Biochemist: The target is a metallopeptidase, or possibly one domain of it, with this sequence: MGHERMAEQLGVTVVSGYPPHGWWGSYDPDRHRIMIRPDLGYIQARSTIWHELGHAHYQHVGCTPKQERQARMWAARHLITPSAFVDAARITDDLISIAHRLSVMPDDVRHFEQSLTLDELLHLRKEINKAHE

The starting binder is a nanobody: QVQLQESGGGLVQAGGSLRLSCKASGITVSSYFMTWYRQAPGKERELVALITDGGKAETVDSVKGRFTISRDNVQNTVYLEMNNLKPEDTAVYYCNARVGLRPLQYWGQGTQVTVSS

Backbone model:
Amino acid sequence: MGHERMAEQLGVTVVSGYPPHGWWGSYDPDRHRIMIRPDLGYIQARSTIWHELGHAHYQHVGCTPKQERQARMWAARHLITPSAFVDAARITDDLISIAHRLSVMPDDVRHFEQSLTLDELLHLRKEINKAHE
Amino acid sequence: QVQLQESGGGLVQAGGSLRLSCKASGITVSSYFMTWYRQAPGKERELVALITDGGKAETVDSVKGRFTISRDNVQNTVYLEMNNLKPEDTAVYYCNARVGLRPLQYWGQGTQVTVSS
């Protein structure tokens, strides 16, 4: 599912503008509005939109470390599928190269890995290890 | 270069508690998936608890509610708090540091935990 359809489902509008403090994006819970910097590249913008959609999904009204972790992991699970991650990781074990192959930010890959349940983590490690032999 | 030093093991009666420590040098624990494994005699090494580089802690079902993994980034140390210990928890406990799902990892030498009935 693309981020435009997700925004529609969550009742969120996405606008161009300059969030405070040089942030790439922001979520305004009172207006149900995401603001994204117009000067981001495609990968940067897509990653940022999904992150802010995470805040909308969880209905965050603050900016706590827990809320940021939730938004990051939720966004990463929409940007990266387990099968696509395995395919990329079978080719290279370098974080930057994996992110490039997936058309995501390197932090999206880290957050994806952090989002895995123990069962998922062990399963994916096994699938990747088959290709590194 | 990279060293993981476990401590805090010992002999304890069933129902008792222990806290294991894993002091790291040569790496920053908050940049790694830090994991406790254990190996009982005649058995394969098994994962017990993991804390991600982002701070998300997980434990296996067999120790859920009894064991807690945590870390102290200032002391560069990972802990395993073990409560309500059972004889089946008897094992050598190993600290492991790994970069996400990538194969690069480091192991400590282990600390013995013995739970008497």

Where does it sit?

Structural biologist: On a largely helical surface toward the target's C-terminus. Every structure and outcome here comes from computation rather than measurement. Residues are numbered sequentially along each chain, without an antibody scheme.

Biochemist: In the first trial, how does G100L with R102N compare with the starting design?

Structural biologist: Its predicted binding falls far short. In the binder's CDR3, Gly100 makes a backbone hydrogen bond to target Arg125, and Arg102 a salt bridge to target Glu113. The variant has no reliable pose. Added bulk or lost charge could be responsible.

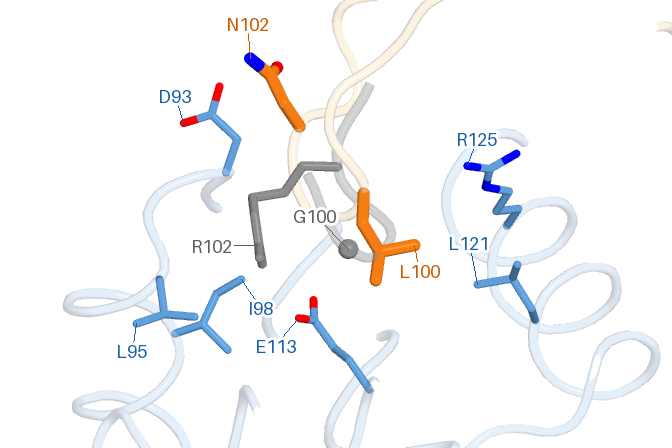
G100L and R102N near target Asp93, Glu113 and Arg125, with old side chains gray, new ones orange and target residues blue. In every panel, a dashed line is a polar contact in that particular model; the text goes by what most predictions agree on, which may be fewer bonds.

Biochemist: Should I prioritize L50I, G54L and R98K together?

Structural biologist: No, predicted binding drops sharply. Binder Leu50 in CDR2 rests against target Leu118 and Leu121, Gly54 grazes the target, and Arg98 in CDR3 lies along target Arg125. The variant finds no dependable placement, and the three changes cannot be separated.

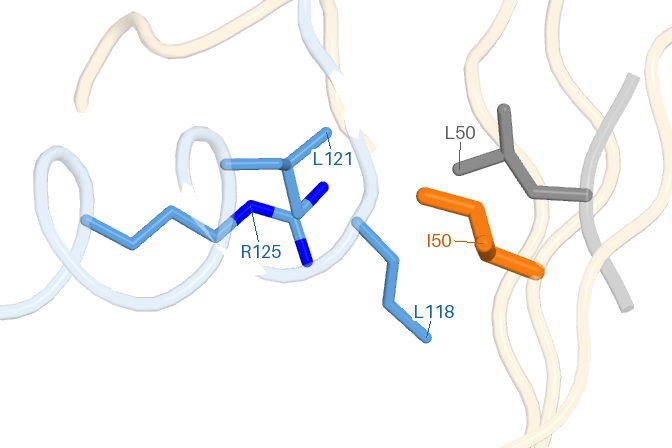
L50I beside target Leu118, Leu121 and Arg125.

Biochemist: How should P103A rank?

Structural biologist: Higher in predicted binding, so it becomes the current lead. Pro103 in CDR3 only brushes target Asp93, whereas Ala103 forms a backbone hydrogen bond to it, and binder Arg102 gains a salt bridge there. Proline lacks a backbone NH, so supplying one plausibly outweighs the contacts lost by binder Leu50 and Gly100.

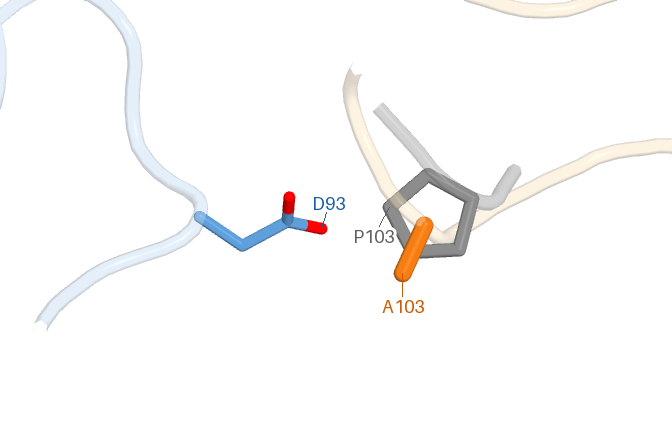
P103A beside target Asp93.

Biochemist: How would binding shift with T59S, R102Y and A103G?

Structural biologist: It would probably weaken greatly, and no convincing pose emerges. Binder Thr59 hardly meets the target, but tyrosine cannot reproduce Arg102's salt bridges to target Asp93 and Glu113, and glycine may loosen the loop. None of these is isolated.

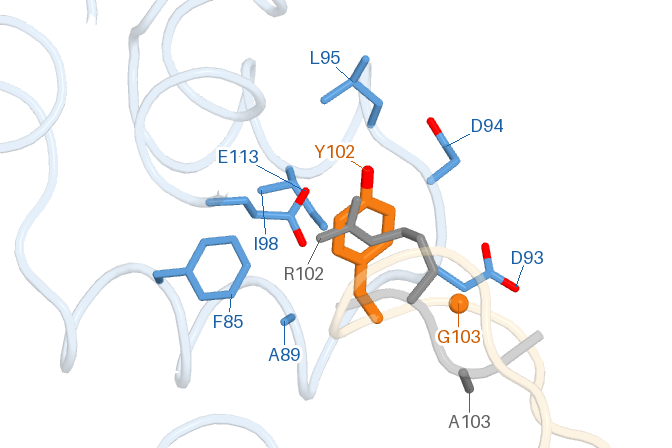
R102Y and A103G near target Asp93 and Glu113.

Biochemist: How does F33H compare with the current lead?

Structural biologist: It falls far short in the prediction. Phe33 in CDR1 lies against target Glu113, Gln114 and Leu121. With histidine there is no trustworthy pose, perhaps because a smaller, polar ring covers that leucine poorly.

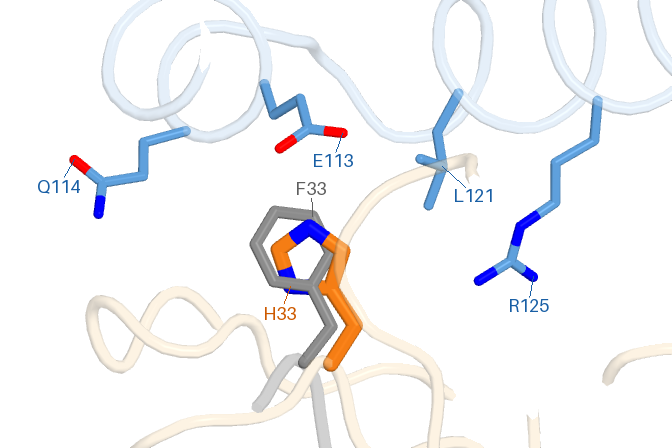
F33H near target Glu113, Gln114 and Leu121.

Biochemist: Is L101E worth prioritizing?

Structural biologist: No, expected binding falls steeply. Leu101 in CDR3 nestles among target Phe85, Leu116, Leu121, Leu124 and Ile128. The variant cannot be placed reliably, probably because burying a carboxylate in this greasy pocket is costly.

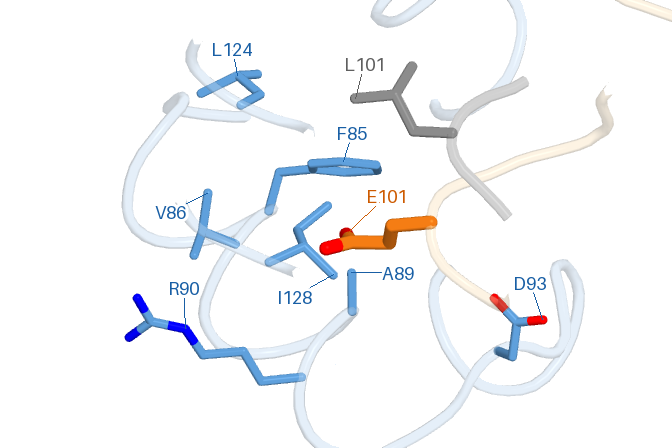
L101E, laid onto the earlier design's pose, near target Phe85, Leu124 and Ile128.

Biochemist: Where does R98Y rank?

Structural biologist: Far below the current lead in predicted binding. Binder Arg98 rests against target Arg125 despite their like charges. Tyrosine would remove that repulsion, yet yields no credible pose. The contacts do not explain this.

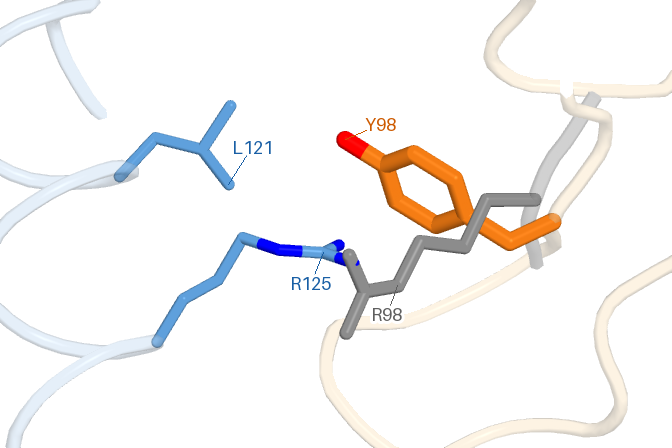
R98Y near target Leu121 and Arg125.

Biochemist: What would T52I do to binding?

Structural biologist: It would likely weaken it severely. Thr52 in CDR2 sits against target Gln114, and the variant has no well-defined placement. A larger side chain without a hydroxyl may fit poorly beside that polar residue.

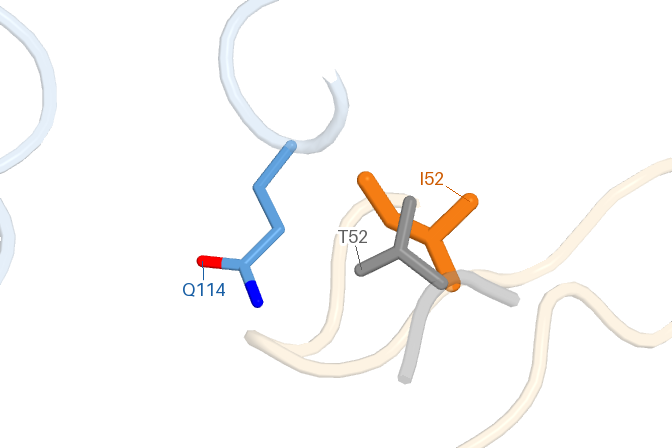
T52I beside target Gln114.

Biochemist: How does K56H with A103R compare?

Structural biologist: It is predicted to outperform the current lead, and both changes carry forward. Binder Lys56 hydrogen-bonds to the target backbone at Gln114 and Leu116, while His56 has no stable contact. Arg103 keeps the backbone bond to target Asp93 and adds hydrogen bonds to the target's Ala89 backbone and His132. Binder Leu104 also bonds to Asp93, though Arg102 loses its salt bridge there. Arginine's reach may help, but neither change is tested alone.

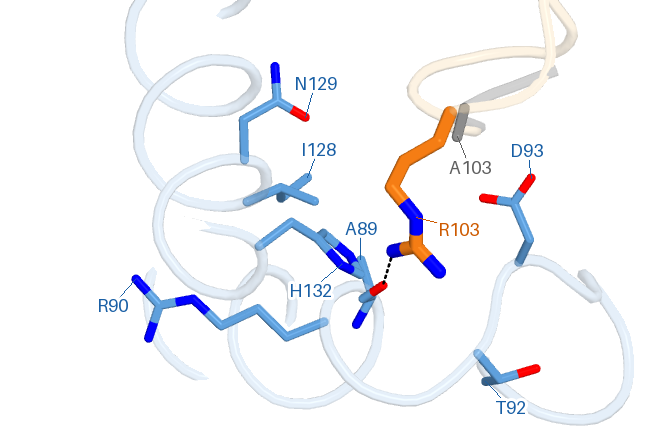
A103R near target Ala89, Asp93 and His132.

Biochemist: Should I prioritize E58L?

Structural biologist: Yes, predicted binding rises, making this the current lead. Glu58 in CDR2 contacts target Thr117 and Leu118 and hydrogen-bonds to the latter's backbone. Leu58 keeps only the packing against Leu118, suggesting that a nonpolar partner is worth more here than the hydrogen bond.

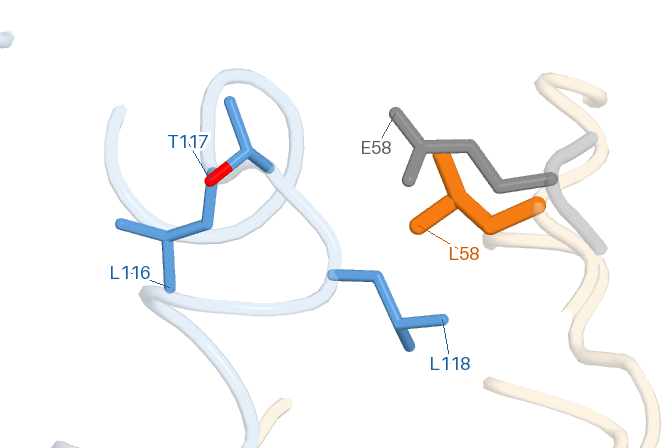
E58L beside target Thr117 and Leu118.

Biochemist: How should F33W, G54A and L58D rank together?

Structural biologist: Below the current lead, by prediction. Binder Trp33 keeps the contacts with target Glu113 and Leu121, Ala54 loses glycine's faint touch on target Gln114, and Asp58 still meets target Leu118. Binder Asp53 loses Gln114 and Leu50 loses Leu121, despite gains elsewhere. An acid beside Leu118 may again be unfavorable, but any of the three could contribute.

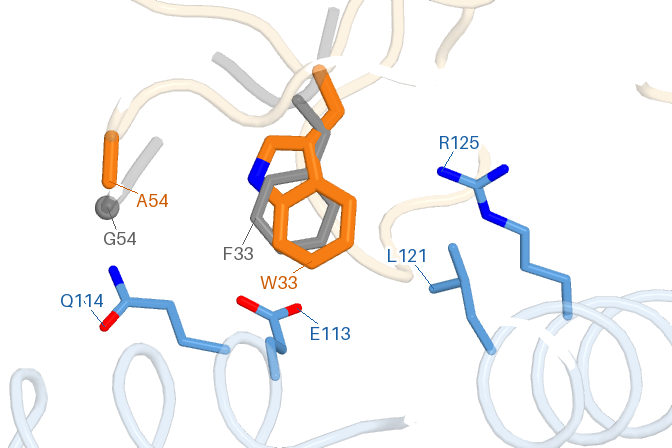
F33W and G54A near target Glu113, Gln114 and Leu121.

Biochemist: How would binding shift with G100R?

Structural biologist: It would probably weaken a great deal. Binder Gly100 only skims target Glu113 and Arg125. Arg100 hydrogen-bonds with both and leans on target Leu121, but binder Leu47 and Leu50 lose their contacts with target Leu118 and Leu121. In this pose, arginine seems to displace useful hydrophobic packing.

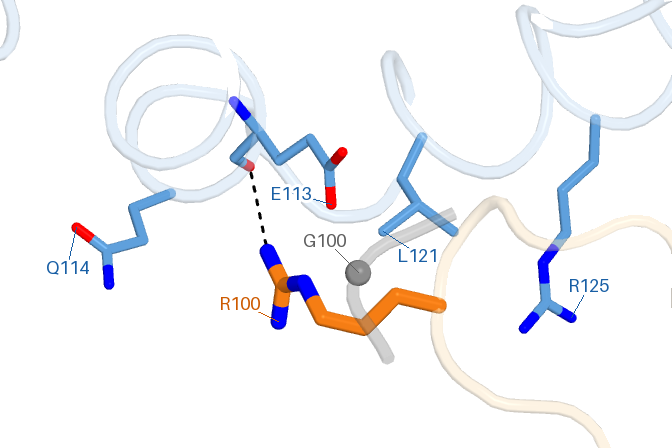
G100R near target Glu113, Leu121 and Arg125.

Biochemist: How does V99K compare?

Structural biologist: Its predicted affinity closely matches the current lead, which stays. Neither valine nor lysine at this CDR3 position holds a target contact, which likely explains the tolerance. Binder Gly100 regains its backbone bond to target Arg125 without evident benefit.

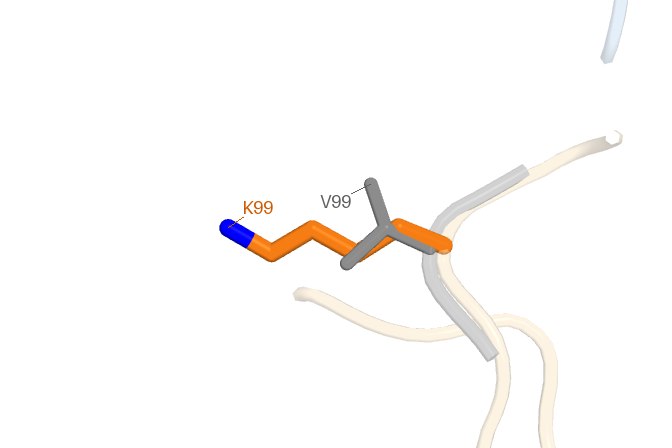
V99K, with no target residue close enough to be drawn.

Biochemist: Should I prioritize V99K, G100R and L101Y together?

Structural biologist: Yes, predicted binding rises, and all three enter the current lead. The pose shifts. Binder Arg100 now forms a salt bridge with target Glu113 and bonds to the backbone of target Asp93, which Lys99 just grazes. Tyr101 retains leucine's contacts with target Phe85, Arg125 and Ile128, gives up the target's leucines, and hydrogen-bonds to target Glu113 and, through its backbone, Asn129. Since G100R fares badly alone, its value appears to depend on its neighbors and the new pose. Tyrosine's own share is not isolated.

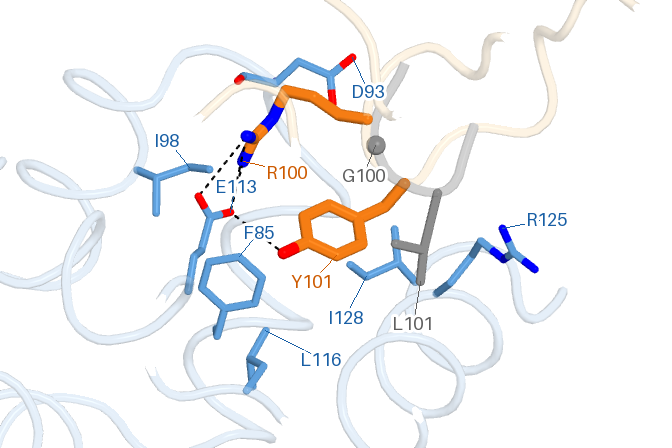
L101Y and G100R near target Phe85, Asp93, Glu113 and Ile128, with the old binder laid onto the new pose.

Biochemist: Where does R100I rank?

Structural biologist: Far below the current lead in predicted binding. Binder Ile100 merely brushes target Arg125, losing both the Glu113 salt bridge and the bond to Asp93's backbone. This pose apparently relies on arginine's length and charge.

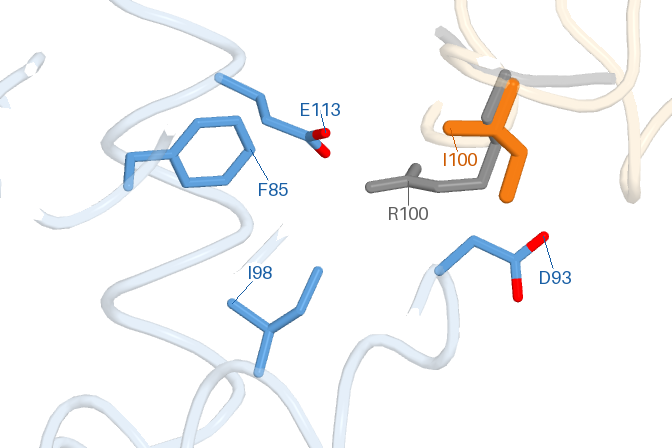
R100I near target Asp93 and Glu113.

Biochemist: How would binding respond to Y101E?

Structural biologist: It would likely weaken drastically, with no reliable pose. Glutamate removes the binder's ring from target Phe85 and Ile128 and would bring negative charge near target Glu113. As with L101E, the pocket seems to reject an acid.

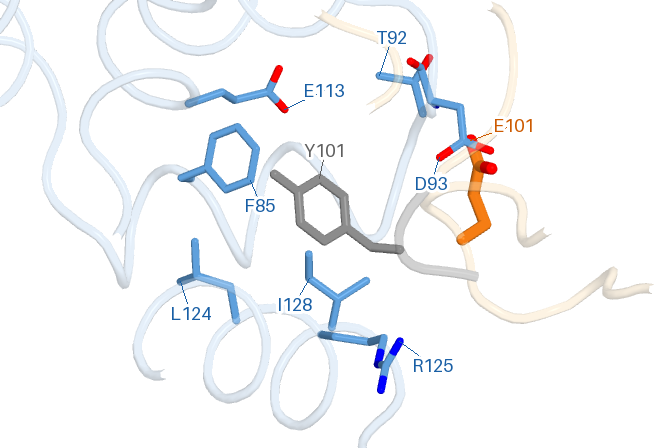
Y101E, laid onto the earlier design's pose, near target Phe85, Glu113 and Ile128.

Biochemist: Which design is best overall?

Structural biologist: The one carrying K56H, E58L, V99K, G100R, L101Y and P103R. It is predicted to bind far better than the start, with a confidently modelled interface. Its sequence is: QVQLQESGGGLVQAGGSLRLSCKASGITVSSYFMTWYRQAPGKERELVALITDGGHALTVDSVKGRFTISRDNVQNTVYLEMNNLKPEDTAVYYCNARKRYRRLQYWGQGTQVTVSS

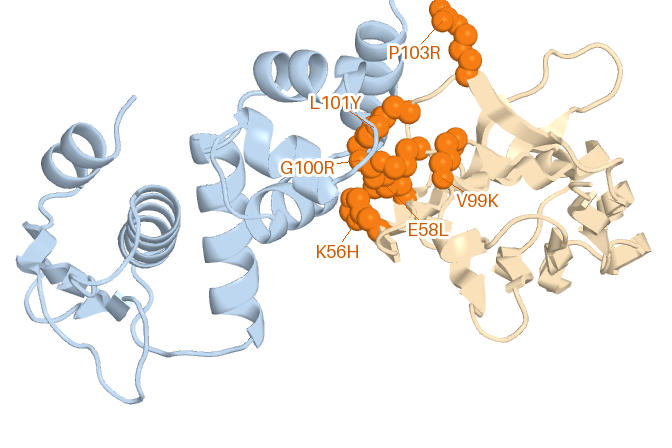
The whole final complex, with the target pale blue, the binder pale orange and side chains that differ from the start as orange spheres.

Biochemist: What does this target want from a binder?

Structural biologist: The predictions favor hydrophobic coverage of two patches. Binder position 101 needs a large, uncharged side chain against target Phe85 and Ile128: leucine in the original pose, tyrosine in the shifted one. Binder Phe33, Leu47, Leu50 and Leu58 cover target Leu118, Leu121 and Leu122.

Around these patches, they favor polar contacts. Binder Arg100 pairs with target Glu113, but is favored only in the combination with Lys99 and Tyr101. In the final pose, binder Arg102 bonds to the target backbone at Ala89, Arg103 at Asn129, and His56 at Gln114 and Leu116, though their individual contributions are untested.

The predictions also favor keeping binder Thr52 and Arg98. They argue against acids at 101 and probably 58, histidine at 33, proline at 103, isoleucine at 100, and new contacts that come at the expense of packing on the target's leucines.